Editing a minibinder against a peptidoglycan-binding domain-containing protein

The target is a peptidoglycan-binding domain-containing protein from Gammaproteobacteria, and the sequence used here may be just one domain of it.

Target sequence: MQVLRAIVCISFLCLYGVQSNASEKFRVVDSDTQKGVRAYIDRIDVNQKKQRVSITGTDGYVQKDFTCSLLETLVVTPIIHRAYYFSTFECPVSMSTISLKSNKRQVNLVRNAESSFNKGDFGTAALAYSEAAYRLSSLGHHGQEALDLELNAYLAAANYLSVSESTVFDVQQDKRVMSSQLQKAILILQDEKGLKATGKLDFQTLSTMSSKSLPEVLFSPPDKN

Starting minibinder, 94 residues: SFKRELKDELVERLEDLLRKGESHKAYEAILDFLDERLLELTKEAKETGDSPEVIEEIAEFYSFRPQVYKILKDFYKSGRIPLREIIRAIREIS

Predicted starting complex, target first:
Amino acid sequence: MQVLRAIVCISFLCLYGVQSNASEKFRVVDSDTQKGVRAYIDRIDVNQKKQRVSITGTDGYVQKDFTCSLLETLVVTPIIHRAYYFSTFECPVSMSTISLKSNKRQVNLVRNAESSFNKGDFGTAALAYSEAAYRLSSLGHHGQEALDLELNAYLAAANYLSVSESTVFDVQQDKRVMSSQLQKAILILQDEKGLKATGKLDFQTLSTMSSKSLPEVLFSPPDKN
Amino acid sequence: SFKRELKDELVERLEDLLRKGESHKAYEAILDFLDERLLELTKEAKETGDSPEVIEEIAEFYSFRPQVYKILKDFYKSGRIPLREIIRAIREIS
Repeated sequence: MQVLRAIVCISFLCLYGVQSNASEKFRVVDSDTQKGVRAYIDRIDVNQKKQRVSITGTDGYVQKDFTCSLLETLVVTPIIHRAYYFSTFECPVSMSTISLKSNKRQVNLVRNAESSFNKGDFGTAALAYSEAAYRLSSLGHHGQEALDLELNAYLAAANYLSVSESTVFDVQQDKRVMSSQLQKAILILQDEKGLKATGKLDFQTLSTMSSKSLPEVLFSPPDKN
Repeated sequence: SFKRELKDELVERLEDLLRKGESHKAYEAILDFLDERLLELTKEAKETGDSPEVIEEIAEFYSFRPQVYKILKDFYKSGRIPLREIIRAIREIS
């Protein structure tokens, strides 16, 4: 009688204690191929402090042990941002496999931008690069990839407006920004087209420059040369 | 208004994700919704020969789209991406 009761109590406590301390163990994969995806694992605590707690390897397995408690959030961000959507999870994570969907619209958009640029369709290239940059920043991808797409949009716009590539950028606070030369060319175009004089590659301006619509660069494969 | 319809339809889709415990699909669902509606409006414009009603809907769509993108960007900067708060922000679009 008492030995049985004591055994049940000990087993009960061990089960609860073990679950409260378990490290997160999951694999991050491509949802279509099931192959591992390299991703950053960030934890947002209850005070909204974000900390990188792990990464995944090429096989997609978490490489560094960490825990994630109730009321915390994980952010799984692919290292190659344009290829996959990121995902967020409330902790603790209940699934052993996290599937990241391929960002096919982003891939197609960048391919259309590159193809259009190489063909000399600089208006379409500017639209497609600008959209690709805007979509990445809206997904929380603020790194070098999103910046490079934005700078390529400026380069495409400069080519469209016959601004020398050597004068496309100025440097402010160690960052490359749109030059005053490119800005003035944009203002001239906006005046000629009856657009608001923003001096920016806003969507209305890009739409007048592009030979293709936004749906065309999003949904259609790039034309062959 | 058409913008009100866009807002209500998007919120309904996101509330469905929340009920299913699929909050991790929120950004994909939002971007897919915007892309799907743009494609549909573009086809309708072609089919109607750019009727004034469709042109006005397209204008409202292009007013709505950047407001949604800004919400996604602002929530990422906050260091937290809660679907309930995203839905609330979308409901507040004017």

The site spans target helices, which present charged E131 and R135 along with Y134, F203, P215 and F219, and a stretch of loops and strands that includes Y85, F86 and T88. The binder meets it with its second and third helices and nearby loops.

Every structure and binding outcome here comes from prediction, and none is measured. Each trial edits the best design so far, called the parent.

1. Would H24D make this binder worse at binding the target or better? Result: Neither, by prediction. The binder's loop histidine rests against target F89, while aspartate only grazes target F86 and T88. The contact with F89 seems dispensable, and the parent stays.

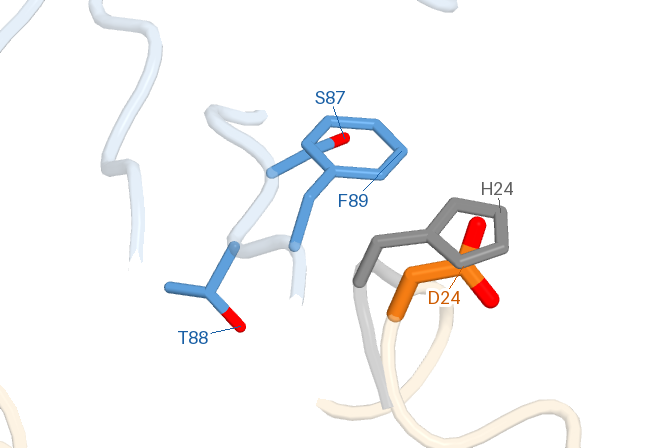
H24D beside target S87, T88 and F89, with the old side chain in gray, the new one in orange and target residues in blue. Each close-up shows one of several predicted models, with close polar atoms joined by dashes; the text counts only contacts that most of the models share.

2. Before G79Y+I81L goes on an order sheet, does it hurt binding? Result: No, it is predicted to be essentially neutral. Glycine hardly reaches target I44, whereas tyrosine lies against I44 and K50. Leucine at binder position 81 keeps target T88 and trades F86 for V75. The added contact brings no net benefit, and neither edit is kept.

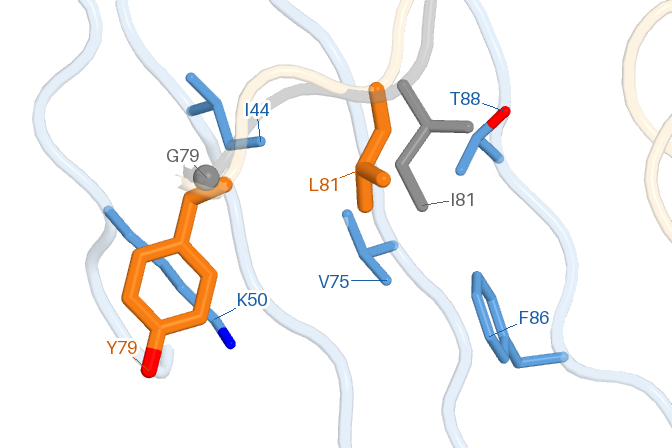
G79Y+I81L with target I44, K50, V75, F86 and T88.

3. How does L31Q+L38Y affect affinity for the target? Result: Predicted affinity falls sharply. In the parent, binder L31 touches target L139, and binder L38 sits against target L214 and P215. The variant cannot be placed reliably on the target. A polar glutamine or a bulky tyrosine could upset these nonpolar contacts, but the pair does not reveal which matters.

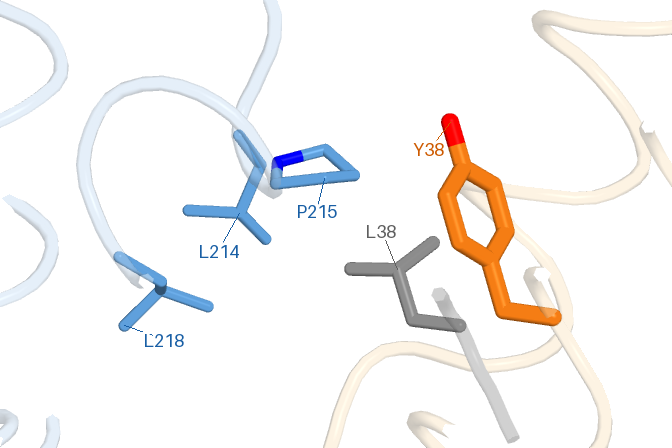
L38Y laid onto the parent's pose, near target L214, P215 and L218.

4. Hypothetically, would H24Y+D35E weaken the binder's hold on the target or strengthen it? Result: The modelled hold is much weaker. Binder H24 originally meets target F89, while binder D35 forms a salt bridge with target R135 and touches F219. No convincing arrangement emerges for the variant. Glutamate keeps the charge but adds a carbon, which may spoil the bridge's geometry, though the tyrosine could also be responsible.

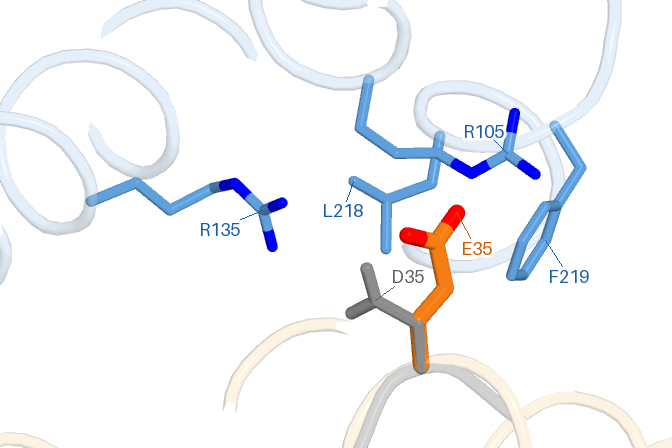
D35E superimposed on the parent's pose, with target R105, R135, L218 and F219.

5. Does R65E hurt binding to the target? Result: Yes, predicted binding suffers badly. R65, on the binder's third helix, forms a salt bridge with target E131, and the variant has no dependable docking position. Reversing the charge probably turns attraction into repulsion. The starting design remains the parent.

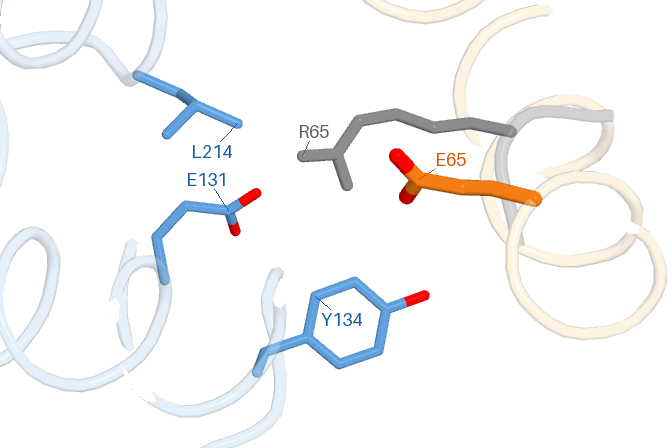
R65E with target E131, Y134 and L214.

6. What does T42F do to affinity? Result: Predicted affinity increases. Threonine on the binder's second helix touches target P215, and phenylalanine reaches both P215 and S213. Aromatic rings often sit well against proline, which may explain the gain, even though binder Y69 loses a hydrogen bond to target R135. T42F is carried forward.

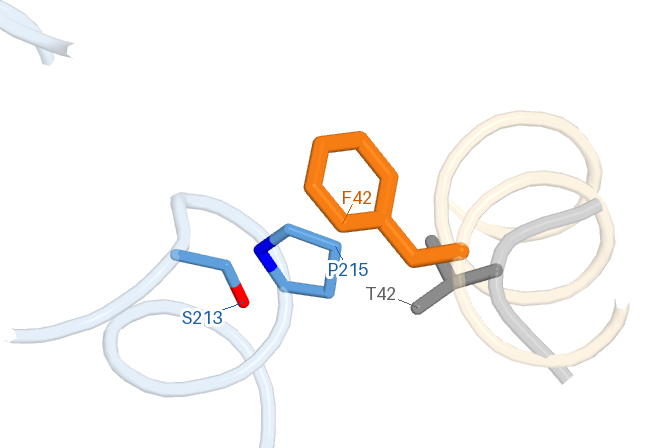
T42F beside target S213 and P215.

7. Would P66D+P82K leave this design worse at binding the target or better? Result: Better, by prediction. Binder P66 only brushes target Y134, while aspartate hydrogen-bonds to it. Binder P82 has no lasting target contact, while lysine hydrogen-bonds to target T73. Binder I81 also gains contact with target V75. Either new bond, or the removal of a proline, could contribute. Both edits join the parent.

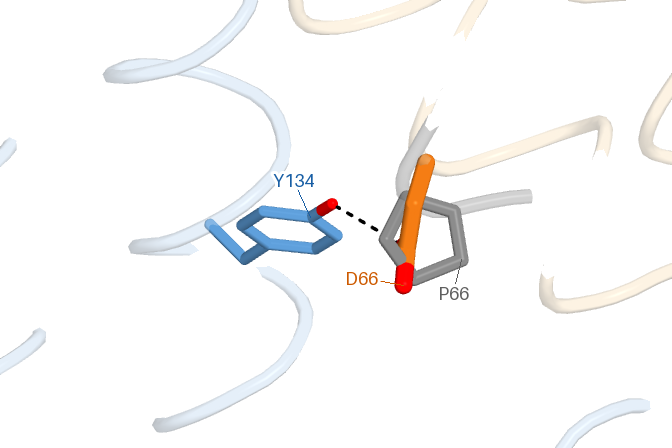
P66D beside target Y134.

8. Before D66L is ordered, should we expect it to hurt binding? Result: Yes, modelled binding suffers greatly. Leucine lies against target Y134 but cannot make the aspartate's hydrogen bond. This single edit suggests that a polar partner for the tyrosine is worth more here than a greasy contact. The parent keeps D66.

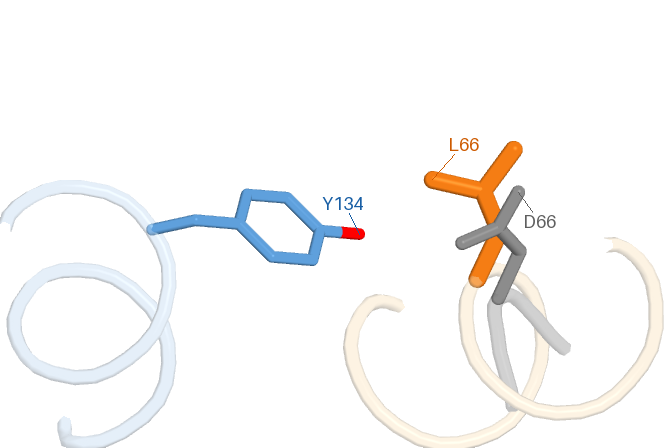
D66L next to target Y134.

9. What is the effect of D35L on affinity? Result: Computed affinity drops steeply. Binder D35 pairs with target R135 and touches F219, and with leucine the binder's placement becomes uncertain. Leucine has a similar branched shape but no charge, so the missing salt bridge is a likely cause. The parent is unchanged.

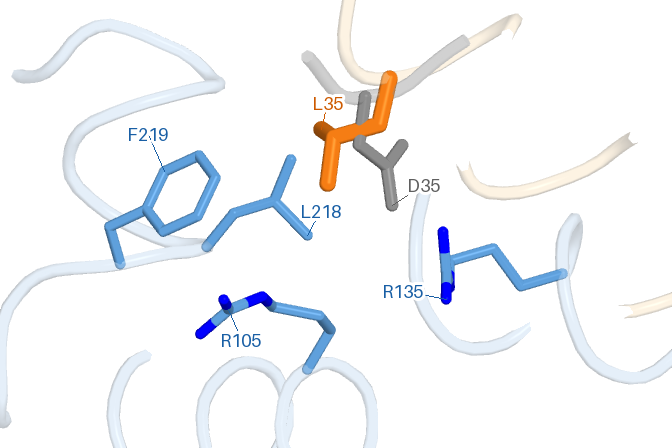
D35L among target R105, R135, L218 and F219.

10. Would the binder fare better or worse with Y62W+Y76P? Result: Worse, according to the prediction. Tryptophan keeps binder Y62's contact with target F203 and adds L214. Proline gives up binder Y76's contacts with target F86, L139 and G140. Binder K73 also loses a backbone hydrogen bond to target S138, and binder I81 leaves target I44 and V75. Proline may distort the third helix, although its effect is not isolated. Neither edit is kept.

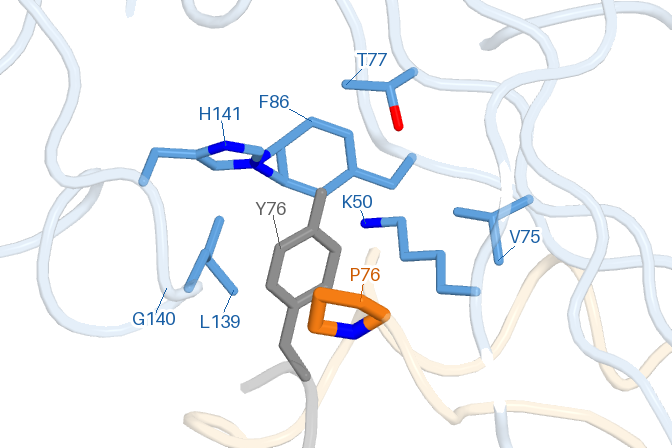
Y76P with nearby target residues, including F86, L139 and G140.

11. Does L31F+I81V hurt binding? Result: No, it is predicted to help. In this parent, binder L31 rests on target Y85, and phenylalanine extends that contact to R135 and L139. Valine keeps the same target partners as isoleucine: I44, T73, V75 and T88. The ring's wider reach is a plausible explanation, but valine may also fit better. Both edits are carried forward.

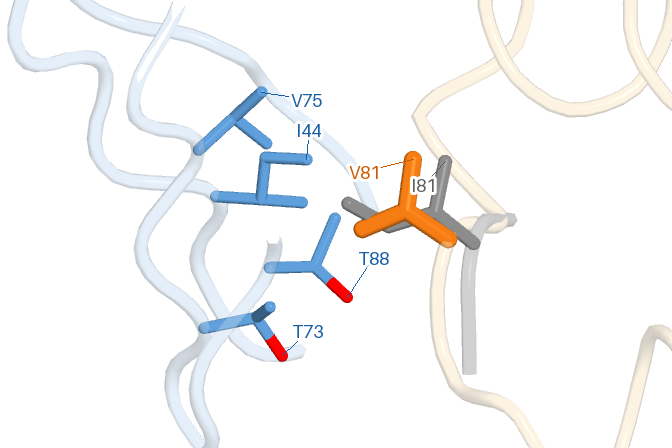
I81V with target I44, T73, V75 and T88.

12. How does affinity respond to F31E+F42L? Result: Predicted affinity decreases greatly. Glutamate leaves target L139 but stays against Y85, hydrogen-bonds to it and forms a salt bridge with R135. Leucine keeps target P215 and loses S213. Binder D32 and D35 gain salt bridges to target R105, while binder Y69 loses target R135 and binder K73 loses its backbone bond to target S138. The new charge pairs apparently cannot offset the losses, and the parent stays.

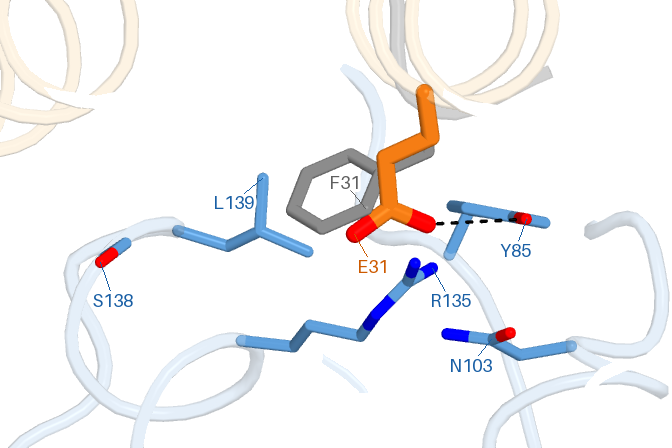
F31E among target Y85, N103, R135, S138 and L139.

13. Hypothetically, would L38W+D66V give a worse binder for this target or a better one? Result: Worse in the model. Tryptophan adds target F203 to the leucine's contacts with L214 and P215, and binder F42 picks up target E216. Valine gives up the hydrogen bond to target Y134 and scarcely reaches it. That lost bond is a likely cost, given D66L, but the tryptophan's share is unknown. Neither edit is kept.

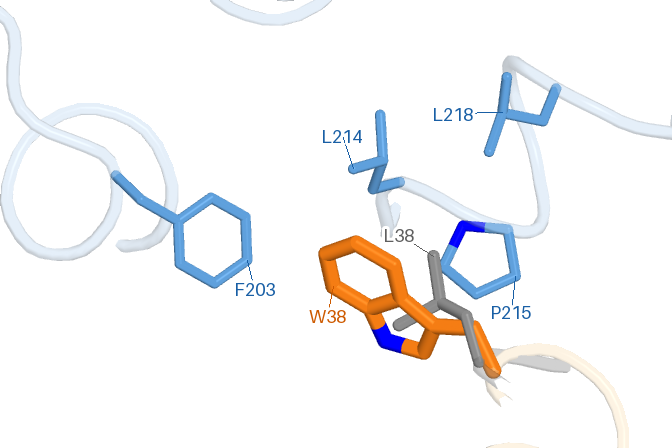
L38W with target F203, L214, P215 and L218.

14. Before L39F+R65E goes on an order sheet, does it hurt binding? Result: Yes, binding is predicted to suffer severely. Phenylalanine meets target F219, as leucine does. Glutamate replaces the salt bridge to target E131 with two negative charges close together, and binder F31 loses contact with target R135. Since R65E alone is also very damaging, the charge reversal is the likelier cause. The parent stands.

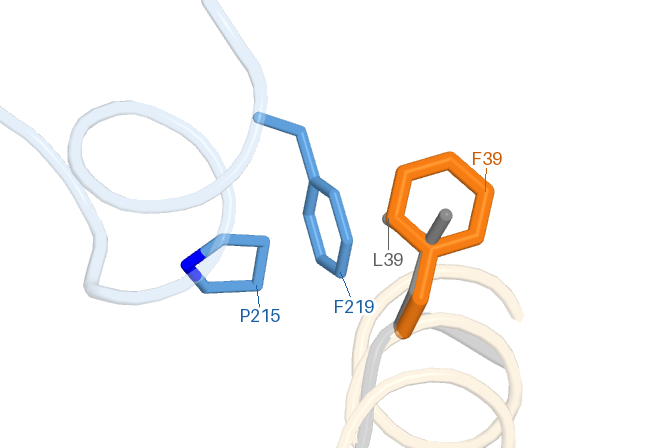
L39F beside target P215 and F219.

15. What effect does F31D have on affinity? Result: No discernible effect is predicted. Aspartate loses target L139, keeps touching Y85, and adds a hydrogen bond to Y85 and a salt bridge to R135. Binder R65 gains contact with target Y134, while binder Y69 loses target R135. Polar bonds seem able to stand in for the ring, so the setback with F31E+F42L may reflect glutamate's extra length, F42L or both. The parent keeps F31.

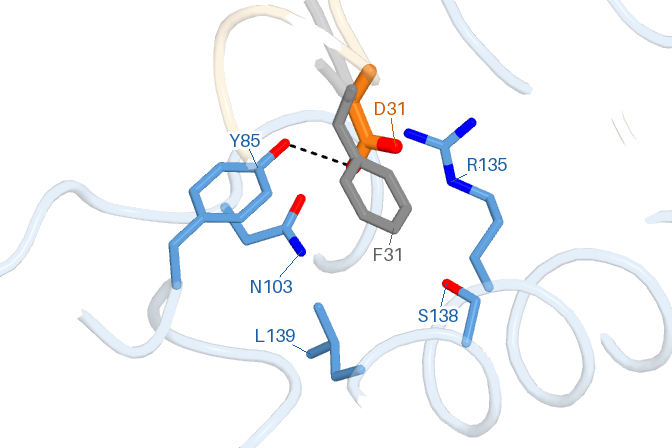
F31D among target Y85, N103, R135, S138 and L139.

16. Would the binder grip the target less well or better with D32N+E36D? Result: Neither, in the prediction. Before and after, binder position 32 only skims target Y85, and position 36 only skims target F219. Removing one charge and shortening another side chain probably matters little at such marginal contacts. Neither edit is kept.

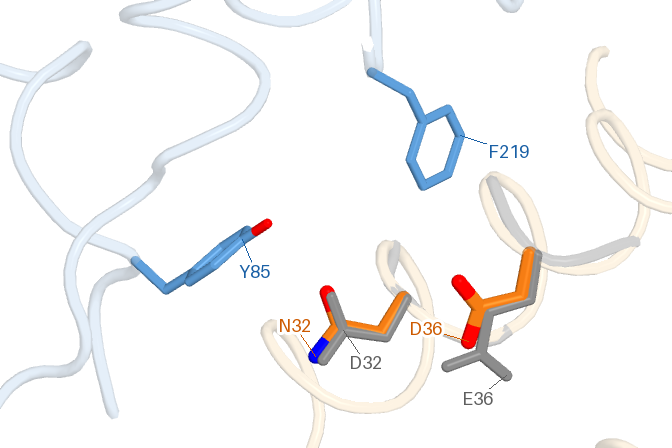
D32N+E36D with target Y85 and F219.

17. Does H24N hurt binding to the target? Result: No, it is expected to be essentially neutral. Both histidine and asparagine lie against target F89 and make a backbone hydrogen bond to target S87. Such a bond need not depend on the side chain, which may explain the tolerance. The parent retains H24.

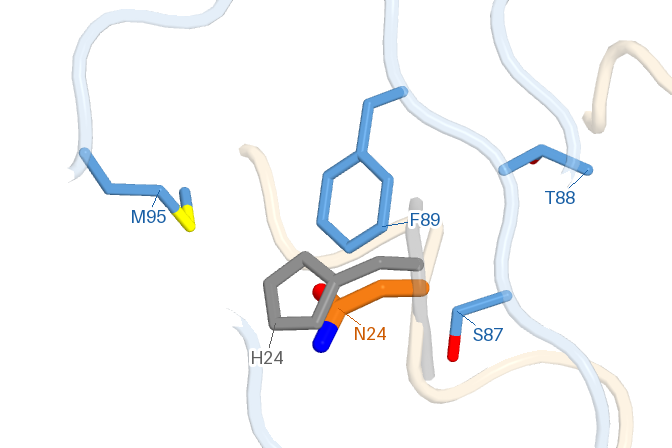
H24N with target S87, T88, F89 and M95.

18. How does S23H affect affinity? Result: Computed affinity shows no clear change. Serine in this binder loop grazes target T88, and histidine grazes T88 and E90. Neither appears to engage the target enough to matter, so the parent stays.

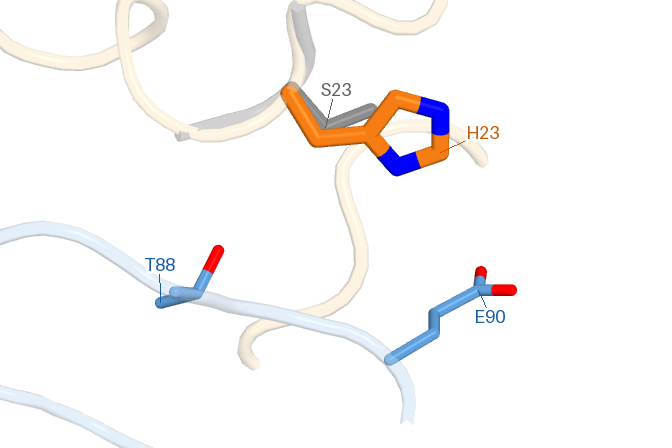
S23H near target T88 and E90.

The best design overall comes from trial 11 and carries L31F+T42F+P66D+I81V+P82K. It is predicted to bind far better than the starting design, and its interface is modelled with confidence.

Final sequence: SFKRELKDELVERLEDLLRKGESHKAYEAIFDFLDERLLELFKEAKETGDSPEVIEEIAEFYSFRDQVYKILKDFYKSGRVKLREIIRAIREIS

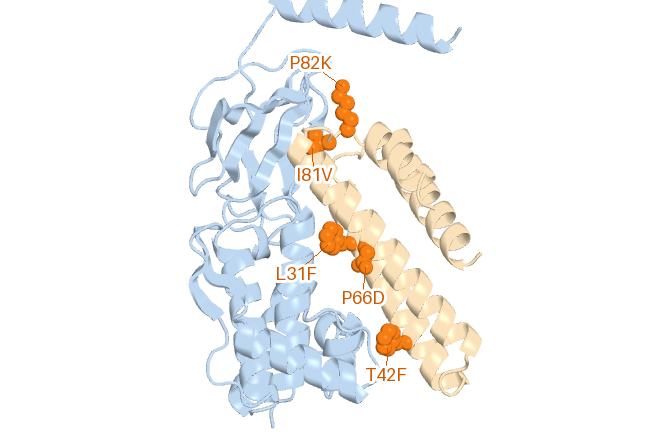
The whole final complex, with the target in pale blue, the binder in pale orange and side chains that differ from the start as orange spheres.

So what does this target want? The predictions most clearly favor three polar pairings: binder D35 with target R135, binder R65 with target E131, and binder D66 with target Y134. Each is supported by a single edit that causes a large loss in predicted binding.

Around those, the predictions favor nonpolar and aromatic contacts. Phenylalanine at binder position 42, against target S213 and P215, is the only gain traced to one edit. Binder L38, L39 and Y62 cover target L214, P215, F219 and F203, while binder Y27 and Y76 meet target F86. Binder Y69 and K73 lie along the target helix around S138. Binder V81 and K82 arrive in favorable pairs of edits, and in the final model V81 rests on the target's strands while K82 hydrogen-bonds to the backbone of target L71. Apart from F42, none of these is tested alone.

There is more freedom at binder position 31, where phenylalanine and aspartate fare about equally. Position 24 accepts aspartate or asparagine, and the edits tried at 23, 32 and 36 make little difference. The predictions argue against an acid at 65 and against replacing D35 or D66 with a hydrophobic side chain. With less certainty, because the edits come in pairs, they also caution against proline at 76, large aromatics at 38, H24Y+D35E and F31E+F42L.